A binder for this site on pyruvate synthase subunit PorC has to cover a chemically mixed surface. Aromatic and aliphatic side chains lie among arginines, and strand edges and glycine-rich loops leave backbone groups open to hydrogen bonding. The problem is to bury the nonpolar parts without stranding the polar ones. The structures described here are models, and every gain, loss or lack of change in binding was computed rather than measured.

The target sequence was: MEKSIIISGSGGQGILLFGRLIAHTLMIEGKNVTYFPSYGAEIRGGTANCSVIVSDDLIGSPLVINPDILIVFNCPSLERFLPRLQREGVLFYDSSLITSDGCDRLSVVDETSDFHSFGVEASGKAAGLGSIRYANMVMFGALLRKTVISDLSKAEKGLRALVSERHRALIPGNLEAIKVGYEL

The starting design, a 65-residue minibinder, was: MTKEEKQKRIKLFNDAAFQYYSIIYEAADVPSVEDPALVDLTEEQKKKLEELKKKIKKLKKELLQ

Predicted starting complex, target first:
Amino acid sequence: MEKSIIISGSGGQGILLFGRLIAHTLMIEGKNVTYFPSYGAEIRGGTANCSVIVSDDLIGSPLVINPDILIVFNCPSLERFLPRLQREGVLFYDSSLITSDGCDRLSVVDETSDFHSFGVEASGKAAGLGSIRYANMVMFGALLRKTVISDLSKAEKGLRALVSERHRALIPGNLEAIKVGYEL
Amino acid sequence: MTKEEKQKRIKLFNDAAFQYYSIIYEAADVPSVEDPALVDLTEEQKKKLEELKKKIKKLKKELLQ
Repeated sequence: MEKSIIISGSGGQGILLFGRLIAHTLMIEGKNVTYFPSYGAEIRGGTANCSVIVSDDLIGSPLVINPDILIVFNCPSLERFLPRLQREGVLFYDSSLITSDGCDRLSVVDETSDFHSFGVEASGKAAGLGSIRYANMVMFGALLRKTVISDLSKAEKGLRALVSERHRALIPGNLEAIKVGYEL
Repeated sequence: MTKEEKQKRIKLFNDAAFQYYSIIYEAADVPSVEDPALVDLTEEQKKKLEELKKKIKKLKKELLQ
């Protein structure tokens, strides 16, 4: 099995942290993993993005051109990366932030059956938990539920490995956000 | 480069990238901050980030050739 993932959104939405969490969670399973965060010119356009490849086999290239899974938190990311999504791939988008009113590209999602799509109210649910900054964790929960790439137990281990002592008090809230997303 | 040699470089790249963002994350008031210009870094942390950035750039070039 090999799966490729692109995650994209605005700077400050914890996109790169989300990618690190996915990568760490998959490495705990003993998989071969790449983590390729964006730098420079890509961030200049107001988006942060990263890619993750997970495989049972050795990975020949770290570059993701056509992802199996696309996760987006804003309309510019949907516009940029949706054309690259693999046929039969899976789209996750923050339906609290990406609406048909504000994002013309969303009509393409509704009008095609080339891939599966999940609108996740990630920012809306995160706000209900006390901070929209939990949106990435809500989305992670949805990812775990709708795909078989990992499970909640390994996601908790991944989160504990990434969260420093300074931010350790945030672990319960982040875990609750993951669980909320998982149950959606 | 062989797949084995590439995988070794990928592990070094992952480690460098994880350390880079861990320093930013540790220094940040909120864990979603991704831009080092938005956090208060010590001179030691700034120096380490520059070293990691160079290592990441070199490894990325090697992996994509």

Its first helix ran from the target's Leu58 loop, across the strand around Tyr35, to the helix bearing Arg20. A long binder loop then passed the target's Arg166 and Gly14, and a second helix lay against the target's Phe36, Tyr39 and Pro62.

The first variant, F18L+Y20Q, was expected to be a weaker binder than the starting design. Both swaps were in the first helix, where Phe18 had nestled among the target's Arg20, Ala23, His24, Met27 and Tyr35, while Tyr20 only grazed the target's Tyr39. The variant could not be placed reliably on the target. Shrinking the well-surrounded phenylalanine seemed the likelier cause, though the swaps were not separated.

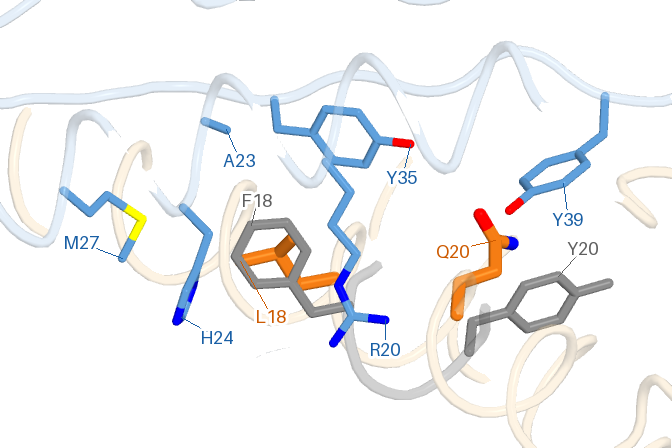
F18L+Y20Q near the target's Arg20, His24, Met27, Tyr35 and Tyr39, with old side chains in gray, new ones in orange and target residues in blue. These views use one predicted model apiece and draw its polar contacts as dashes; the description keeps to bonds found in a majority of the models.

With E26D+V33E, the prediction was for a stronger binder, and this became the best design so far. At the end of the first helix, Asp26 kept the backbone hydrogen bond that Glu26 had made to the target's Arg166 and added one to Ser164, perhaps because the shorter arm held its carboxylate nearer that hydroxyl. Binder Ser32 also gained a hydrogen bond to the target's Arg133. Loop position 33 had no persistent contact as valine or glutamate, but its share in the gain could not be ruled out. Both swaps were carried forward.

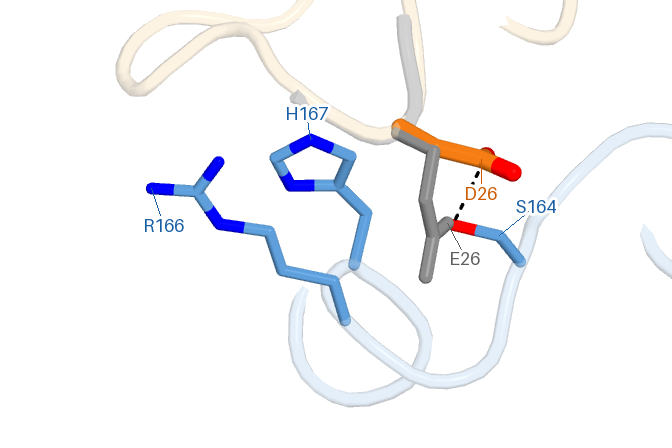
E26D beside the target's Ser164, Arg166 and His167.

I10T gave what was expected to be a weaker binder. In the first helix, Ile10 had lain against the target's Thr34 and Ile59, whereas threonine touched Pro62 instead. Binder Gln7 lost its hydrogen bond to the backbone of the target's Ile59, and Ala17 and Tyr21 lost contacts farther along. A smaller, more polar side chain probably filled this nonpolar spot poorly and let the helix shift.

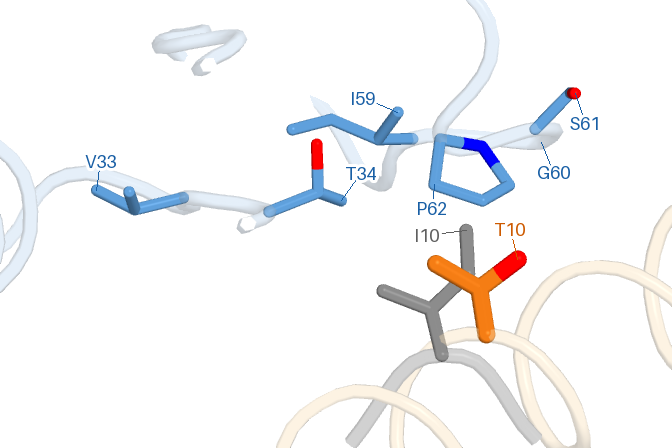
I10T among the target's Thr34, Ile59 and Pro62.

F18R+K60R was predicted to be a much weaker binder, and no dependable complex emerged. The first swap replaced the ring beside the target's Met27 and Tyr35 with a positive charge, close to the target's own Arg20. The second kept the charge of Lys60, which had rested on the target's Phe36 from the second helix. Chemistry pointed to position 18, although both could have contributed.

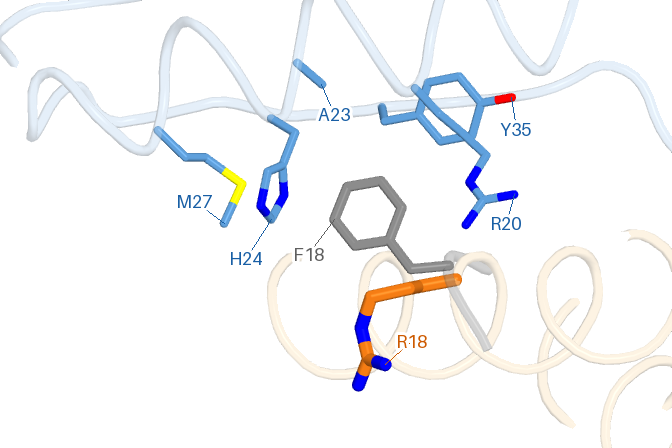
F18R among the target's Arg20, Ala23, His24, Met27 and Tyr35.

The pair E4D+E34M was also expected to make a far weaker binder, with no clear docking arrangement. Glu4, early in the first helix, had touched the target's Leu58. In the loop, Glu34 had sat against the target's Gly14 and Leu16 and hydrogen-bonded to the backbone of Ile15, Leu16 and Leu17. These residues begin a helix, where free amide NH groups welcome a carboxylate. Methionine has similar reach but no such charge, a plausible explanation that the accompanying swap left unproven.

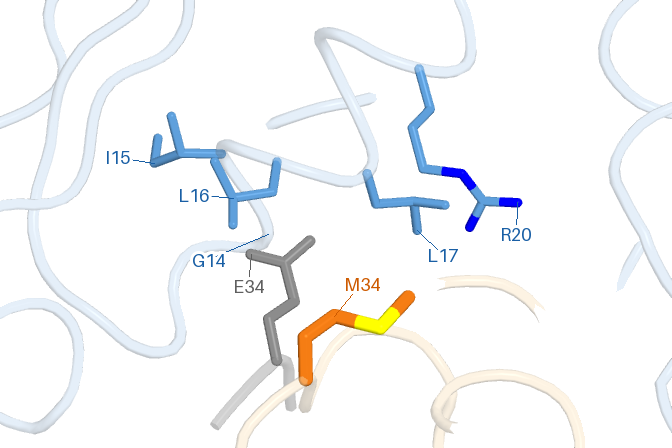
E34M near the target's Gly14, Ile15, Leu16 and Leu17.

S32L left predicted binding about the same and was not kept. In the binder's loop, Ser32 had hydrogen-bonded to the target's Arg133 and to the backbone of Gly12 and Gly14. Leucine traded these bonds for packing against Gly14 and Arg133. Binder Asp26 also settled against the target's Ser164, while Tyr21 lost a backbone hydrogen bond to Arg20. Apparently nonpolar contact could stand in for the serine's polar interactions.

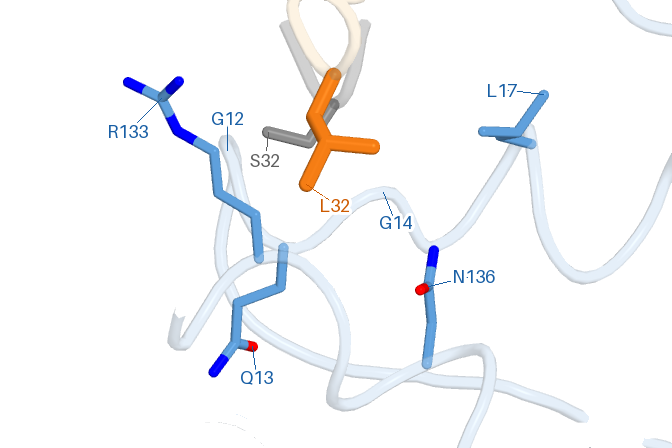
S32L beside the target's Gly12, Gly14 and Arg133.

For Y21L+S22E, both in the first helix, the expectation was a weaker binder. Tyr21 had lain against the target's Leu16, Arg20 and Pro37. Leucine kept those neighbours and also touched Tyr35 and Tyr39, but the backbone hydrogen bond to Arg20 vanished, as did binder Ala17's contact with Tyr35. Position 22 only brushed the target's Arg20 before and after. The contacts did not clearly explain the decline, though a broad ring may have fitted this surface better than leucine.

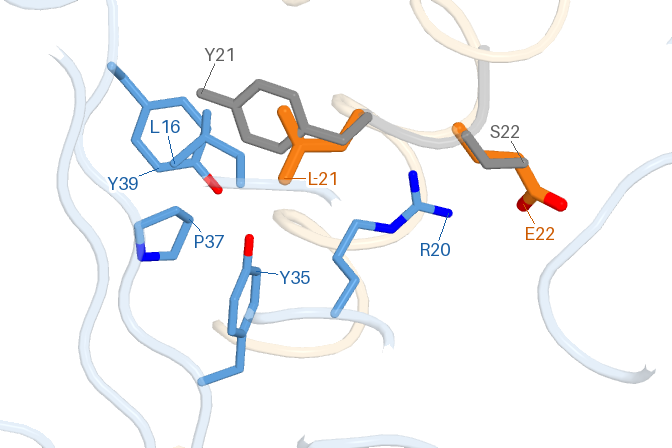
Y21L+S22E near the target's Leu16, Arg20, Tyr35, Pro37 and Tyr39.

Combining E34K+L63I produced a design expected to be a much weaker binder, for which no convincing complex was found. Lysine reversed the charge facing the backbone of the target's Ile15 to Leu17. Isoleucine moved the branch point of binder Leu63, which had touched the target's Pro62 from the end of the second helix. The charge reversal was the more drastic change, but this pair could not assign the blame.

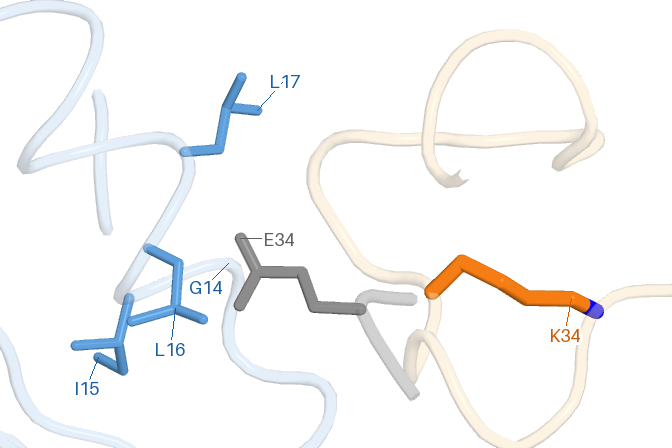
E34K near the target's Gly14 to Leu17, with the variant laid onto the earlier design's pose.

E34K alone was likewise predicted to be a far weaker binder, again without a reliable placement. The swap at 34 was therefore sufficient, and the effect of L63I remained unknown. Lysine cannot accept hydrogen bonds from backbone amides, and it brings positive charge to the positive end of a helix dipole. Loss of the carboxylate would account for the methionine variant too.

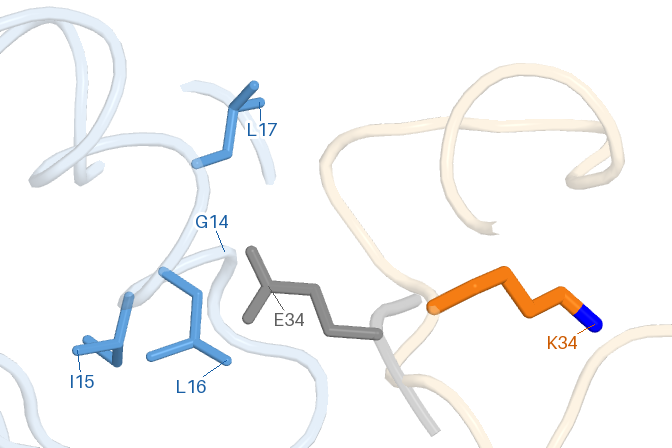
E34K on its own beside the target's Gly14, Ile15, Leu16 and Leu17, laid onto the earlier design's pose.

F18Y added just a hydroxyl, and the result was expected to be a weaker binder. Tyrosine still touched the target's Arg20 but no longer reached Ala23, His24, Met27 or Tyr35, and binder Ala17 also came off Tyr35. The pocket probably had neither room nor a partner for the hydroxyl. Together with the leucine and arginine variants, this suggested a need for phenylalanine's particular shape and nonpolar edge.

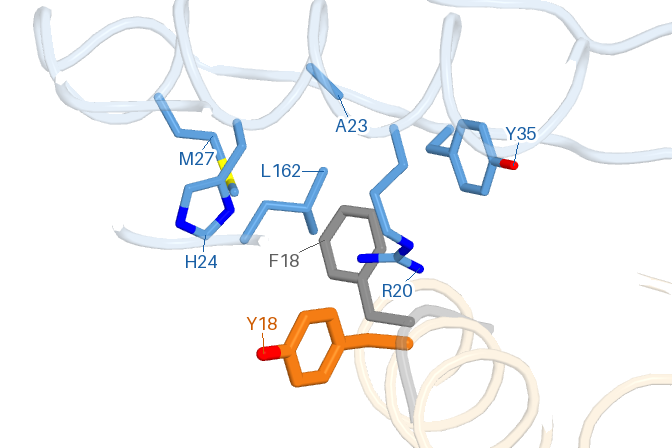
F18Y among the target's Arg20, Ala23, His24, Met27, Tyr35 and Leu162.

A much weaker binder was predicted for F18L+A27Y, whose position on the target was left uncertain. Leucine again removed the ring from its pocket. At the end of the first helix, Ala27 had hydrogen-bonded through its backbone to the target's Arg166, and a bulky tyrosine may have crowded that close approach. Neither swap had been tested alone, so the loss could not be divided between them.

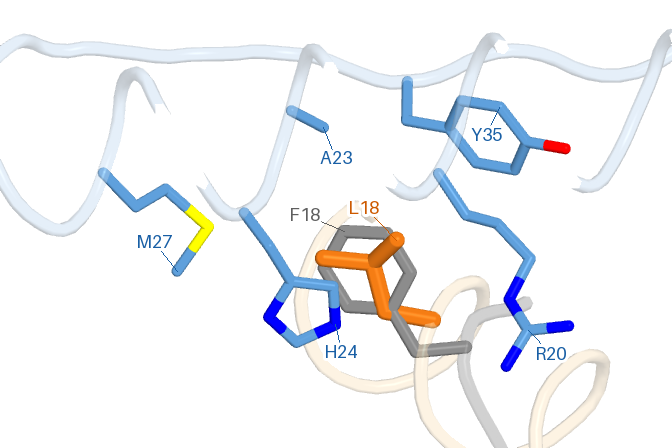
F18L against the target's Arg20, Ala23, His24, Met27 and Tyr35.

A27V+P31I was expected to be a far weaker binder as well, and yielded no trustworthy complex. Valine put a beta-branched side chain where the binder's backbone met the target's Arg166. Isoleucine replaced the loop proline that had rested on the target's His167 and Leu170. Crowding at 27 or loss of proline's hold on the loop shape could each have displaced this segment.

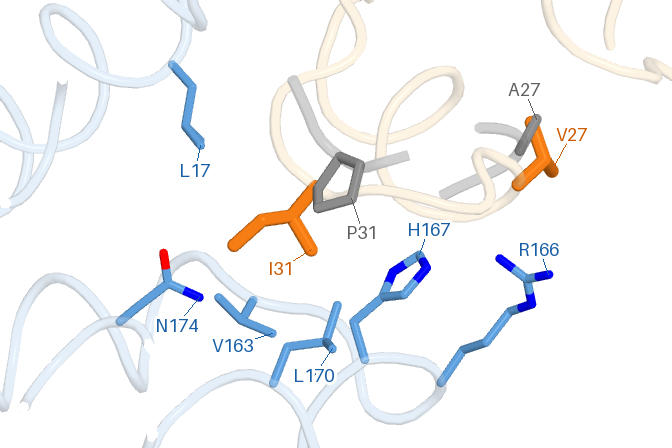
A27V+P31I near the target's Arg166, His167 and Leu170.

The loop swaps A28S+S32V gave a predicted stronger binder, which became the best design so far. Ser28 kept alanine's backbone hydrogen bonds to the target's Arg166 and His167. Val32 lay against the target's Gly14 without the serine's hydrogen bonds, and binder Tyr21 lost its backbone bond to Arg20. The contacts offered no obvious reason for the gain. Since leucine at 32 had been neutral, hydrophobicity alone was an unlikely answer; valine's compact shape or Ser28 may have steadied the loop. Both were retained.

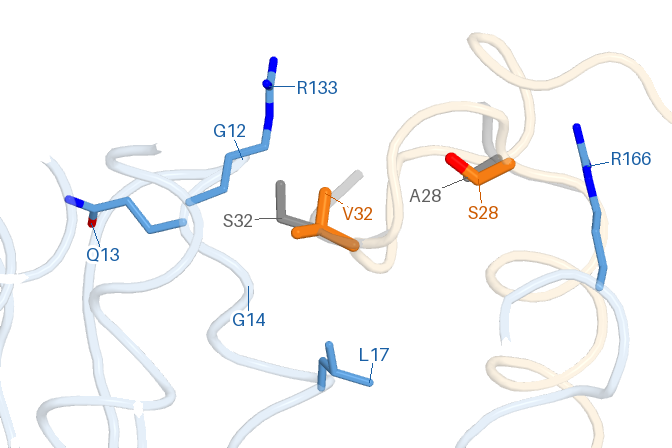
A28S+S32V near the target's Gly12, Gly14, Arg133 and Arg166.

F13H was expected to be a stronger binder still, and took over as the best design so far. In the first helix, Phe13 had lain on the target's Phe36 and Pro37. Histidine gave up Pro37, stayed on Phe36 and added a hydrogen bond to the backbone of Tyr35. Binder Leu63 also moved from the target's Pro62 to Phe36. The imidazole probably suited this strand because it offered both a flat face for packing and a nitrogen for the exposed backbone.

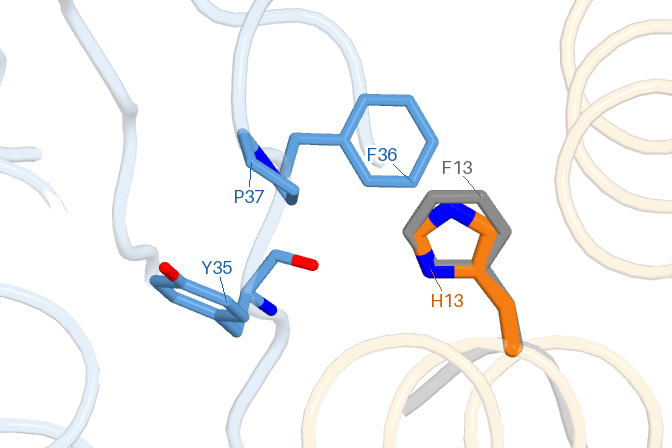
F13H beside the target's Tyr35, Phe36 and Pro37.

With Q7K+L63F, the computed outcome was a much weaker binder. Gln7 had touched the target's Leu58 and Ile59 and hydrogen-bonded to the Ile59 backbone, whereas lysine kept only Leu58. Binder Phe63 lay on the target's Pro62 in place of Phe36. Although binder Tyr20 gained contact with the target's Tyr39, Lys6 lost its bond to the Gly60 backbone, Asn14 its packing on Thr34 and Phe18 its contact with His24. Losses so widely spread suggested that the first helix had been unseated, by either swap or both.

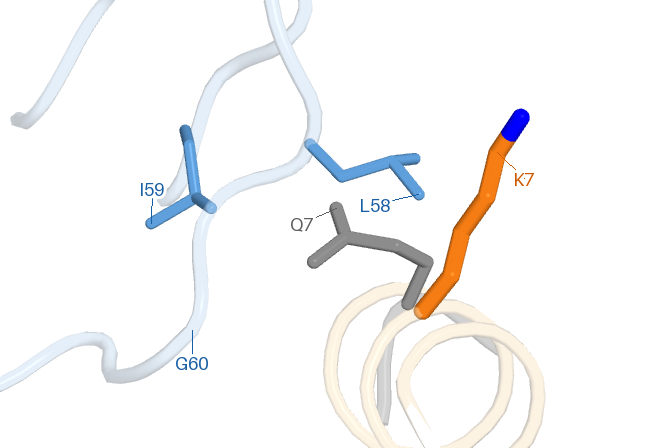
Q7K beside the target's Leu58, Ile59 and Gly60.

D29N was expected to be about as strong a binder as the best design so far, and was not adopted. In the loop, Asp29 had formed a salt bridge with the target's Arg166, and asparagine made a hydrogen bond to the same residue. A neutral acceptor seemed to suffice, perhaps because water screened the charge pair.

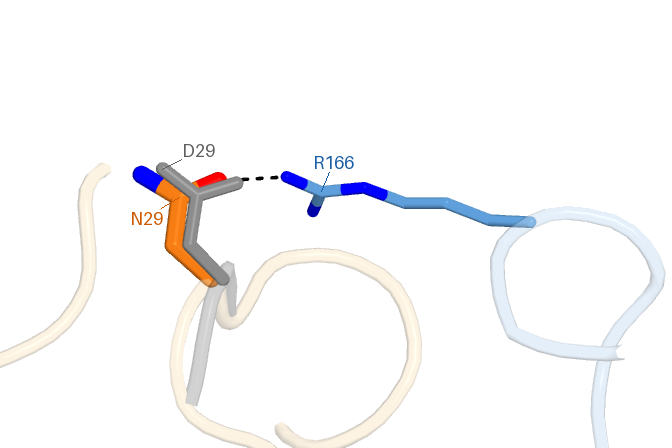
D29N beside the target's Arg166.

Y20V+L63H was predicted to be a far weaker binder and had no well-defined bound position. Tyr20 had made only glancing contact with the target's Tyr39, while binder Leu63 had lain on Phe36. Histidine may have fitted that spot poorly, or valine, a poor helix former, may have disturbed the first helix. Every variant altering 20 or 63 had carried another swap, so neither position's role was isolated.

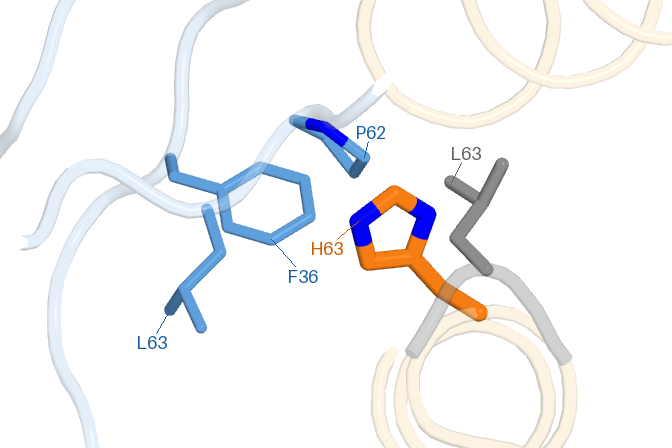
L63H near the target's Phe36, Pro62 and Leu63, with the variant laid onto the earlier design's pose.

The best design overall carried F13H+E26D+A28S+S32V+V33E. It was expected to be a much stronger binder than the start, and its interface was modelled with confidence.

Its sequence was: MTKEEKQKRIKLHNDAAFQYYSIIYDASDVPVEEDPALVDLTEEQKKKLEELKKKIKKLKKELLQ

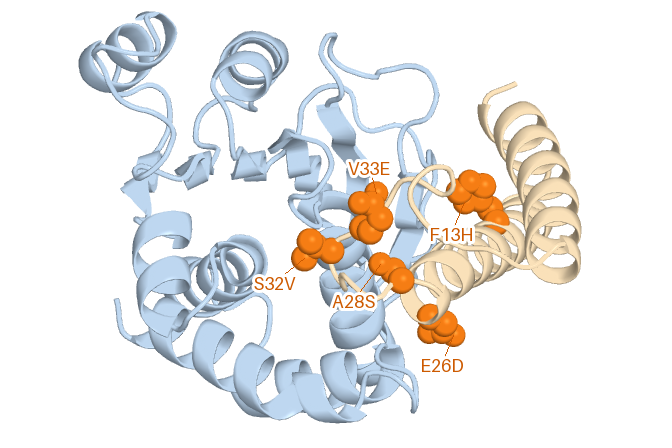
The final complex, with the target in pale blue, the binder in pale orange and side chains that differ from the start as orange spheres.

The predictions favored a binder that paired close nonpolar packing with hydrogen bonds to the target's backbone. The clearest preferences were a carboxylate at binder position 34 facing the helix that starts at the target's Ile15, phenylalanine at 18 in the pocket by Met27 and Tyr35, isoleucine at 10 against Thr34 and Ile59, and histidine at 13 on the Tyr35 strand. Paired swaps gave more tentative support to binder Gln7, Tyr21, Pro31 and Leu63, to aspartate at 26 by the target's Ser164, and to small residues at 27 and 28 beside its Arg166. Binder position 32 accommodated serine, leucine or valine, with valine in the best design, and 29 accepted aspartate or asparagine. The changes to avoid, on these predictions, were removing or reversing the charge at 34, altering the ring at 18, making 10 smaller and polar, and probably adding bulk at 27.